# Fitting a minibinder to a DJ-1/PfpI domain surface

The surface this binder covers is made mostly of loops, with a short stretch of helix, and is rich in tyrosines interspersed with prolines and a few charged residues. It belongs to a DJ-1/PfpI domain-containing protein from the Terrabacteria group.

Target sequence, possibly a single domain of that protein: MALEVFKMNVAVYLYDGYYETEICIPTLFFSEENLFTIASDQEVVKCVDGRRLLIDKQVKEVKAEEIDVLIIPGGSPIPKEDIFQLIRDCEVKGAIIGGICGGVDYLAYAGILENRRFTSYYKPDVTYDFLPKSGIMTGSMYESDHKVVSAKPAAYLEFALELYRLSGKLDPKTVPSYLSWFKSPNAFEYK

Starting sequence of the 91-residue helical minibinder: MKTYEELKEILLEELDRIEELIKEEGGILANFGLKQVERQRKAVEKIDIKEDGERAVISMFSAFSGFLPYYEESSDVLDEVMEELSELNAQ

Here is the predicted structure of the unmutated complex.
């Protein structure tokens, strides 16, 4: 009996001013899954570079039960209760949740970083009110704790790899090839 | 103890400092960096720092997190504004 390939539902939350460079790799990795974009009451979102993206669904149209992976890029965070509630519901359901750069602020505002190791672009010793009181901000380039991945902007490839690993679709033997392909000057020496 | 208006002025002064550092360094991302400074300045100028100051500080962190070394000095300034703002808002 052949094993069936399971497609995951992968949601990417976009908001005006988002940084495409921070999510372009995980969206590539998940391109063969049910990948879709969501936004808070916007049909079109403007990337930080000025490009405009059509949004597939509104946050209000999506239930956490429909999401296996939720990805939040950086940008200038705009507090919106609908996405904070979706993040909380996804965490309760055990989805994989990733925030990079300003995306980590969305996870903090949602309250899901309590009792978790995480990283951010803040120094680890800050005590801002919206940051978790019982979370551990480490200062690492990225962190992965109980299916929640957080990353600094420069760790965009590691962020993508960890999300893909948690999804069960990453072959560990291919990791050196991905690192070489995306970050290595040796890419110019391909024969 | 600093006032809300003094905290707003600190953010605007830090944006001026970042702008000068970007102009001095130049490079392929200078124009992008200058556009970020102008976007952030416009936001800070129009906000109520008591209500919106936390968001403004976070927005500046997000915009400038990749620009070392002036990001490191800005991080200290932004941390201080956030702590002062939190203390003022707790009263």
């Amino acid at each position: 009996m052949a094993l069936e390939v399971f497609k995951m539902n992968v949601a990417v939350y976009l908001y005006d001013g988002y940084y495409e460079t921070e999510i372009c790799i995980p969206t590539l990795f998940f391109s063969e899954e049910n990948l879709f974009t969501i936004a808070s009451d916007q049909e079109v979102v403007k990337c930080v570079d000025g490009r405009r993206l059509l949004i597939d669904k509104q946050v209000k149209e999506v239930k956490a039960e429909e999401i296996d992976v939720l990805i939040i890029p950086g940008g200038s965070p705009i507090p919106k209760e609908d996405i904070f509630q979706l993040i909380r519901d996804c965490e309760v359901k055990g989805a994989i949740i990733g925030g990079i750069c300003g995306g980590v602020d969305y996870l903090a505002y949602a309250g899901i970083l309590e009792n978790r190791r995480f990283t951010s672009y803040y120094k680890p010793d800050v005590t801002y009110d919206f940051l978790p009181k019982s979370g551990i901000m480490t200062g690492s380039m990225y962190e992965s704790d109980h299916k929640v991945v957080s990353a600094k902007p420069a760790a965009y490839l590691e962020f993508a790899l960890e999300l893909y690993r948690l999804s069960g679709k990453l072959d560990p033997k291919t990791v050196p090839s991905y690192l070489s392909w995306f970050k290595s000057p040796n890419a110019f020496e391909y024969k | 103890m600093k006032t809300y208006e003094e905290l707003k002025e600190i953010l605007l002064e830090e944006l001026d400092r970042i702008e000068e550092l970007i102009k001095e360094e130049g490079g392929i991302l200078a124009n992008f960096g200058l556009k970020q400074v102008e976007r952030q300045r416009k936001a800070v100028e129009k906000i109520d720092i008591k209500e919106d100051g936390e968001r403004a500080v976070i927005s500046m962190f997000s915009a400038f997190s990749g620009f070392l070394p002036y990001y490191e000095e800005s991080s200290d300034v932004l941390d201080e504004v956030m702590e002062e703002l939190s203390e003022l808002n707790a009263q």

All structures and binding effects described here come from computational prediction, and none from an experiment. Each round mutates the incumbent, meaning the best design so far, and mutations carry forward only when the variant takes its place.

## Helix 2 and the early turns of helix 3

Is K35R likely to strengthen binding? No, it is predicted to be about neutral, and the starting design remains the incumbent. Neither lysine nor arginine at this position on binder helix 2 makes lasting contact with the target, and the swap preserves the positive charge.

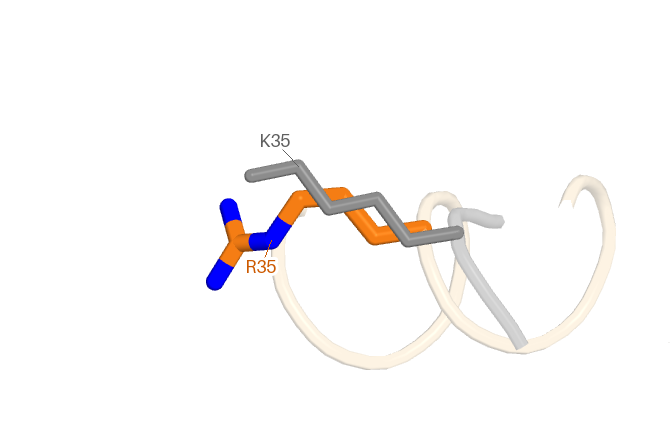
K35R has no target residue near enough to draw; close-ups show the old side chain in gray, the new one in orange and any target residues in blue. Throughout, dashed lines are the polar contacts of just the one model drawn; the discussion ignores those that don't recur across predictions.

Is the variant with R55S and I58W worse at binding than the incumbent? Yes, it is predicted to be worse. On binder helix 3, R55 rests against target P79, while I58 nestles among target P77, D105, Y109 and F130. Neither replacement can be placed reliably in the model. Tryptophan may be too bulky, or serine too short, but their effects cannot be separated.

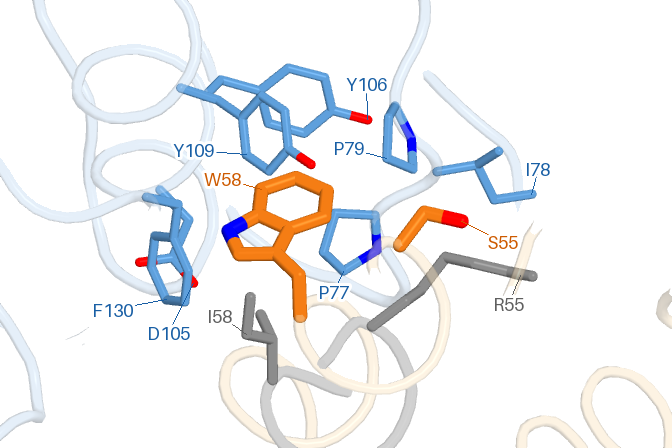
R55S and I58W, with target P77, P79, D105, Y109 and F130.

What would you expect if Q40N were applied to the binder? Expect much stronger predicted binding, and this variant becomes the incumbent. Q40 on binder helix 2 only grazes target S76, and asparagine, the same amide on a shorter stem, has no persistent target contact. The contacts do not explain so large a gain.

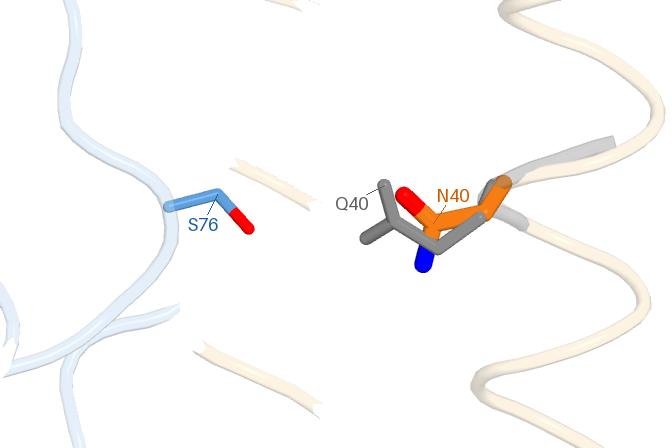
Q40N, with target S76.

## Across helices 3 and 4

Does E72R improve complementarity at the interface? No, predicted binding worsens. The mutation reverses a charge on binder helix 4, where neither side chain holds a steady target contact, while binder F32 picks up packing against target Y19. Repulsion from the nearby target K123 is possible, though the contacts do not establish it.

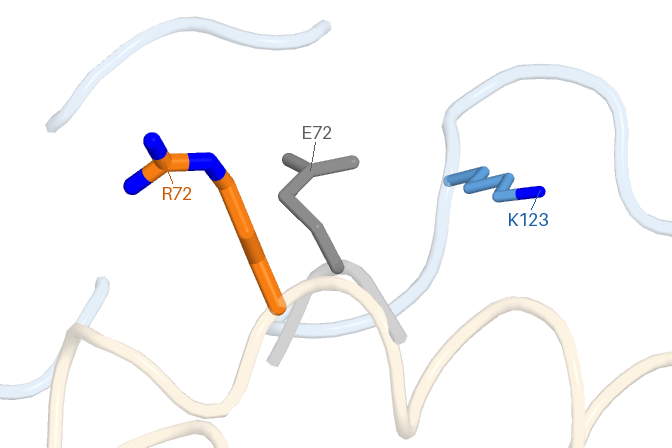
E72R, with target K123.

Should S62V with F67Q be considered a gain-of-binding variant? No, it is predicted to lose heavily. On binder helix 3, S62 hydrogen-bonds to the backbone of target G75 and lies against target Y121. Valine touches both, plus target S76, but has no hydroxyl to make the bond. Binder F67 also gives up its packing on target Y19 when it becomes glutamine. Either loss could contribute.

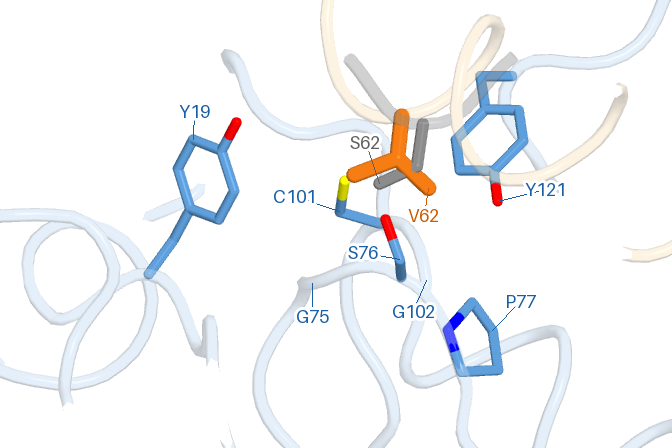
S62V, with target residues including G75, S76 and Y121.

Quick check on R55Y with G66A: gain, loss, or wash? A predicted gain, and both helix 3 mutations join Q40N in the incumbent. Binder Y55 keeps the arginine's contact with target P79 and also reaches target Y109. Binder G66 only brushes target Y121 and P153, whereas alanine settles against target Y19. Binder I58 and S65 also gain packing on target D105 and Y121, respectively.

Aromatic rings pack well against proline, and alanine generally steadies a helix better than glycine does. Both mutations are therefore plausible contributors, but neither is tested alone.

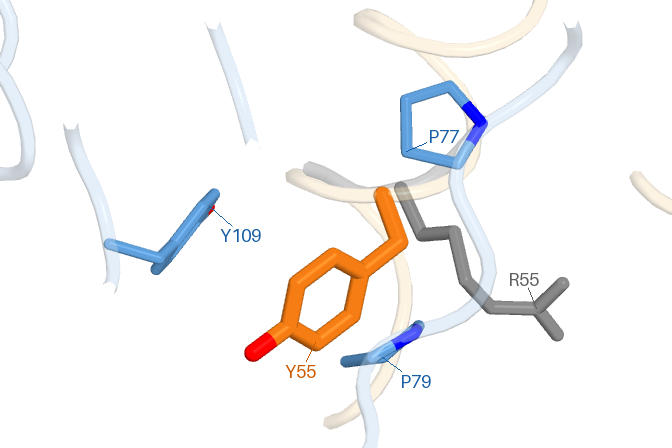
R55Y, with target P77, P79 and Y109.

Are F67L and M82L together likely to strengthen binding? No, they are predicted to weaken it greatly. Binder F67 now touches target Y19 only lightly, and leucine loses even that, while the neighboring binder A66 also loses its packing there. On binder helix 4, L82 still meets target Y128 as methionine does. Loosening around target Y19 may be responsible, but a poorer fit of L82 cannot be excluded.

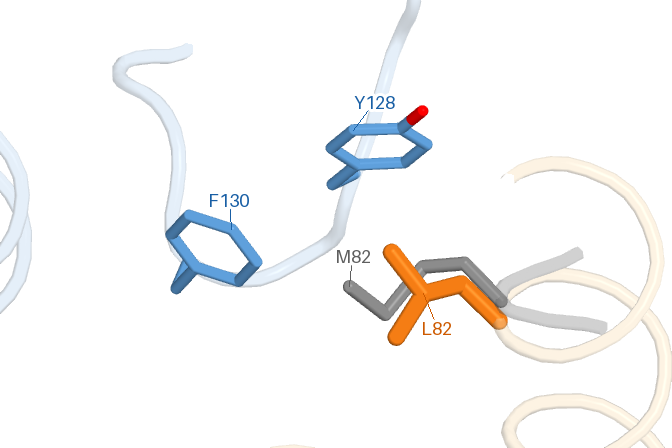
M82L, with target Y128 and F130.

## The margins of the interface

Is the R39L variant worse at binding than the incumbent? Yes, it is predicted to be far worse. R39 on binder helix 2 just reaches target V48, leucine makes no regular target contact, and binder S59 gains packing on target S76. These small shifts do not account for the size of the loss, although removing a charge might affect the binder's own structure.

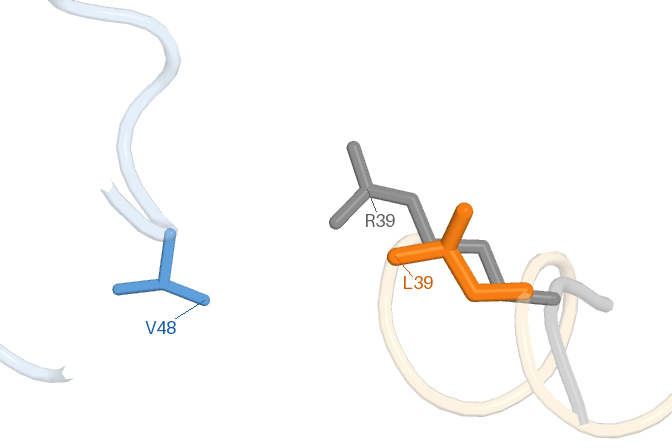
R39L, with target V48.

What would you expect from applying E54Q and N89D? Expect weaker binding, according to the prediction. On binder helix 3, glutamine retains the glutamate's hydrogen bond to target Y109 and its packing on target F130. Position 89 on binder helix 4 has no stable target contact in either form. Both mutations alter charge, which may matter, but the contacts leave the result unexplained.

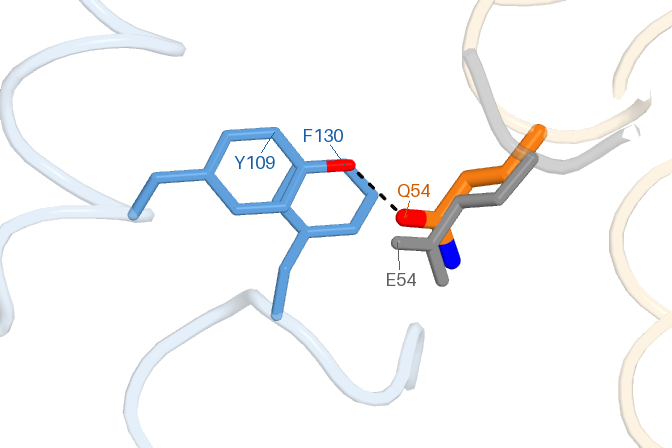
E54Q, with target Y109 and F130.

## Facing the target's aromatic residues

Do F61L and S62V improve complementarity with the target? No, modelled binding worsens. F61 on binder helix 3 spans target Y121, Y122 and Y128, of which leucine keeps only Y122. Binder V62 again touches target G75 and Y121 without the serine's hydrogen bond. Binder I58 also loses its packing on target D105, and binder S65 on target Y121, suggesting that the pair leaves the helix less well seated.

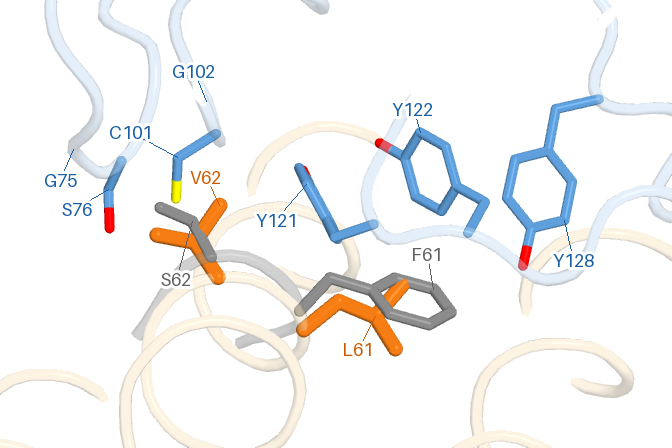
F61L and S62V, with target G75, Y121, Y122 and Y128.

Should Y55F with E83G count as a gain-of-binding variant? No, it loses predicted binding. Binder F55 keeps the tyrosine's contacts with target P79 and Y109 and adds target P77. On binder helix 4, E83 skims target T127 and Y128, and glycine gives up that touch. Glycine may loosen the helix, or the tyrosine hydroxyl may be useful; this round cannot distinguish the two.

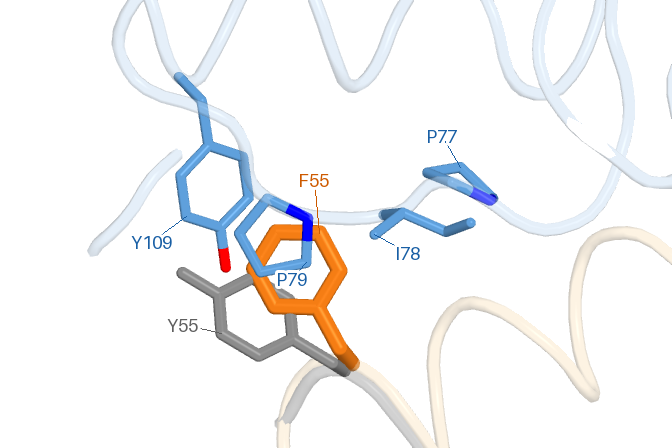
Y55F, with target P77, I78, P79 and Y109.

Quick check on D79W: gain, loss, or wash? A large predicted loss. D79 on binder helix 4 both hydrogen-bonds to target Y128 and packs against it. Tryptophan spreads across target Y122, V126 and Y128 but forfeits that bond. New hydrogen bonds from binder R39 to target S76, and from the backbone of binder M82 to target Y128, do not compensate. The site appears to favor a compact polar partner over a broad ring.

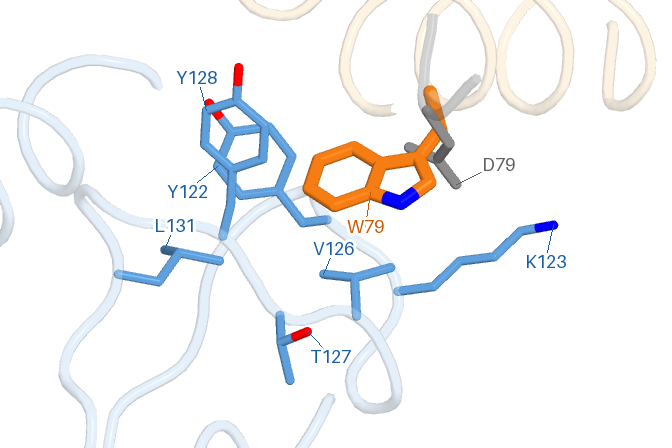
D79W, with target Y122, K123, V126 and Y128.

Is I58G likely to strengthen binding? No, it is predicted to weaken it sharply. Binder I58 sits among target P77, D105, Y109 and F130, and glycine abandons that packing. A backbone hydrogen bond to target Y121 appears, and binder S59 gains packing on target S76. The probable costs are an emptied, largely nonpolar pocket and a more flexible helix 3.

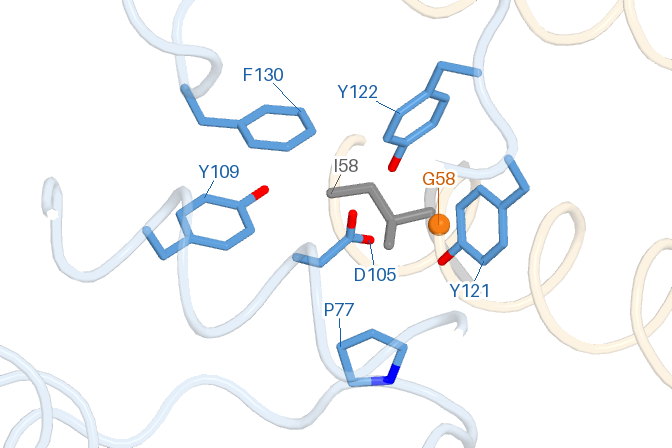
I58G, with target P77, D105, Y109, Y121 and F130.

Is the I58F variant worse at binding than the incumbent? Yes, far worse in the prediction. Phenylalanine keeps the isoleucine's partners, adds target Y122 and makes a backbone hydrogen bond to target Y121. Its neighbors adjust: binder S59 packs against target S76, while binder S62 meets target Y19 and trades packing on target Y121 for a hydrogen bond.

Taken with the glycine and tryptophan variants, this suggests a pocket suited to isoleucine's size and shape. A larger side chain can touch more residues and still fit less well.

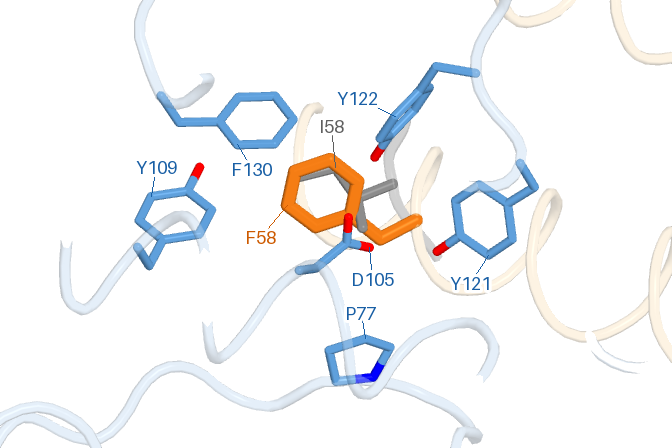
I58F, with target P77, D105, Y109, Y121, Y122 and F130.

What would you expect if M82V were applied to the incumbent? Expect much weaker computed binding. M82 on binder helix 4 lies against target Y128, but the valine variant yields no trustworthy placement, so its contacts are unknown. Valine is shorter and branches close to the backbone, so it may both fall short of the ring and suit the helix poorly.

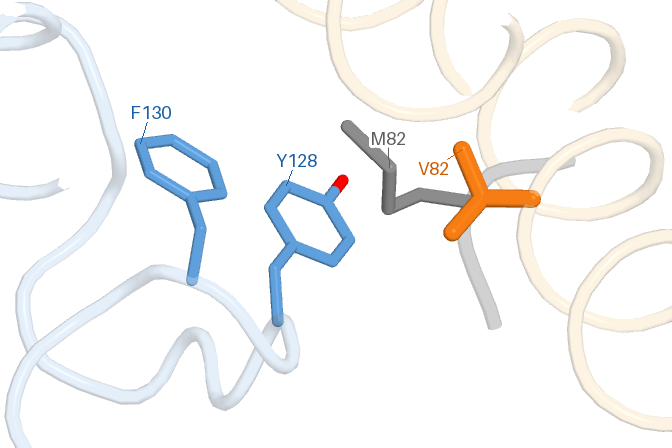
M82V, with target Y128 and F130.

## Around target G75 and Y121

Do S62L and E72D improve complementarity at the interface? No, predicted binding worsens greatly. Binder L62 packs against target P77 and Y121 but loses the serine's bond to the target G75 backbone. Shortening binder E72 removes its glancing contact with target K123. Binder I58 and A66 also lose their packing on target D105 and Y19, respectively. Crowding by leucine is a reasonable inference, though E72D may share the responsibility.

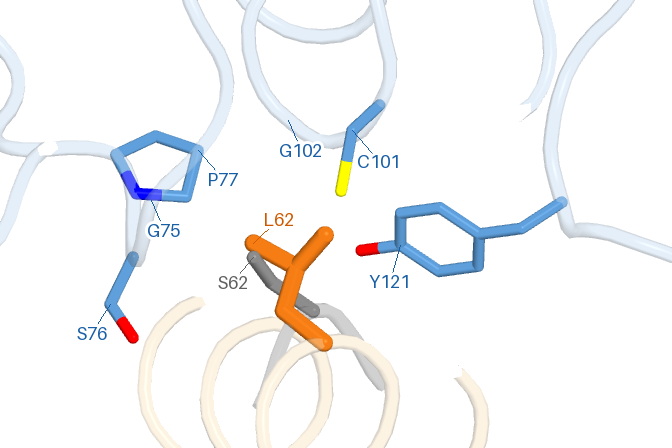
S62L, with target G75, S76, P77 and Y121.

Should F32W with F61H be considered a gain-of-binding variant? No, its predicted loss is large. On binder helix 2, W32 keeps the phenylalanine's contact with target V48 and adds target Y19. Binder H61 holds on to target Y121 and Y122 but loses target Y128. The smaller, more polar ring may serve this tyrosine cluster poorly, although the bulkier tryptophan could also be at fault.

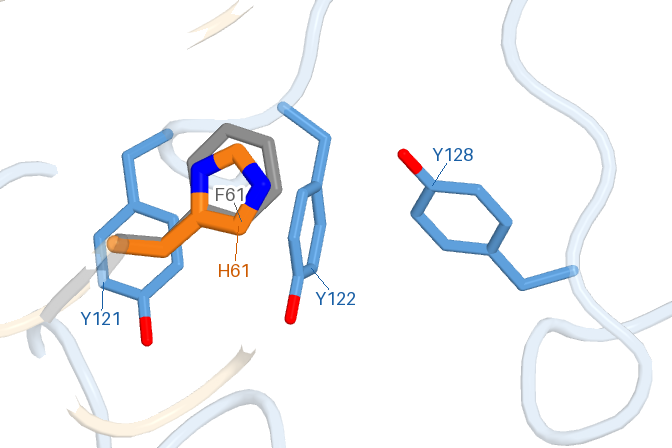
F61H, with target Y121, Y122 and Y128.

## The whole interface

The best design overall carries Q40N, R55Y and G66A. It is predicted to bind far better than the starting design, and its interface is modelled with confidence.

Final sequence: MKTYEELKEILLEELDRIEELIKEEGGILANFGLKQVERNRKAVEKIDIKEDGEYAVISMFSAFSAFLPYYEESSDVLDEVMEELSELNAQ

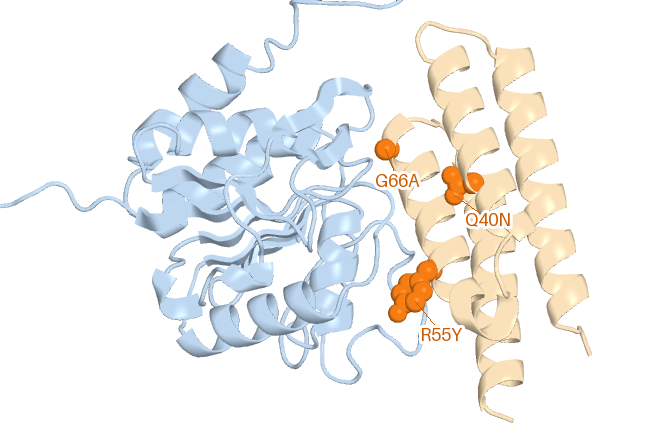
The final complex, with the target in pale blue, the binder in pale orange and side chains that differ from the start as orange spheres.

The predictions favor a binder whose helix 3 carries the center of the interface. The clearest preference is for isoleucine at binder position 58, among target P77, D105, Y109 and F130. Paired mutations also support phenylalanine at 61 against target Y121, Y122 and Y128, and a small hydrogen-bonding serine at 62 beside target G75. Tyrosine at binder position 55 and alanine at 66 are favored together, the first facing target P79 and Y109 and the second target Y19.

On binder helix 4, the predictions favor a short hydrogen-bond acceptor, D79, and a long, flexible nonpolar side chain, M82, both against target Y128. Binder E54 hydrogen-bonds to target Y109. Further polar links, never mutated here, join binder S59, D76 and S86 to target S76, K123 and D129, respectively. On binder helix 2, N40 and R39 are strongly favored for reasons the contacts do not reveal.

The predictions argue against emptying or overfilling the pocket around binder position 58, trading the hydrogen bonds at 62 and 79 for nonpolar bulk, shrinking the side chains at 61 and 82, and reversing the charge at 72. On this surface, they favor side chains of matching size and polarity over those that simply touch more of the target.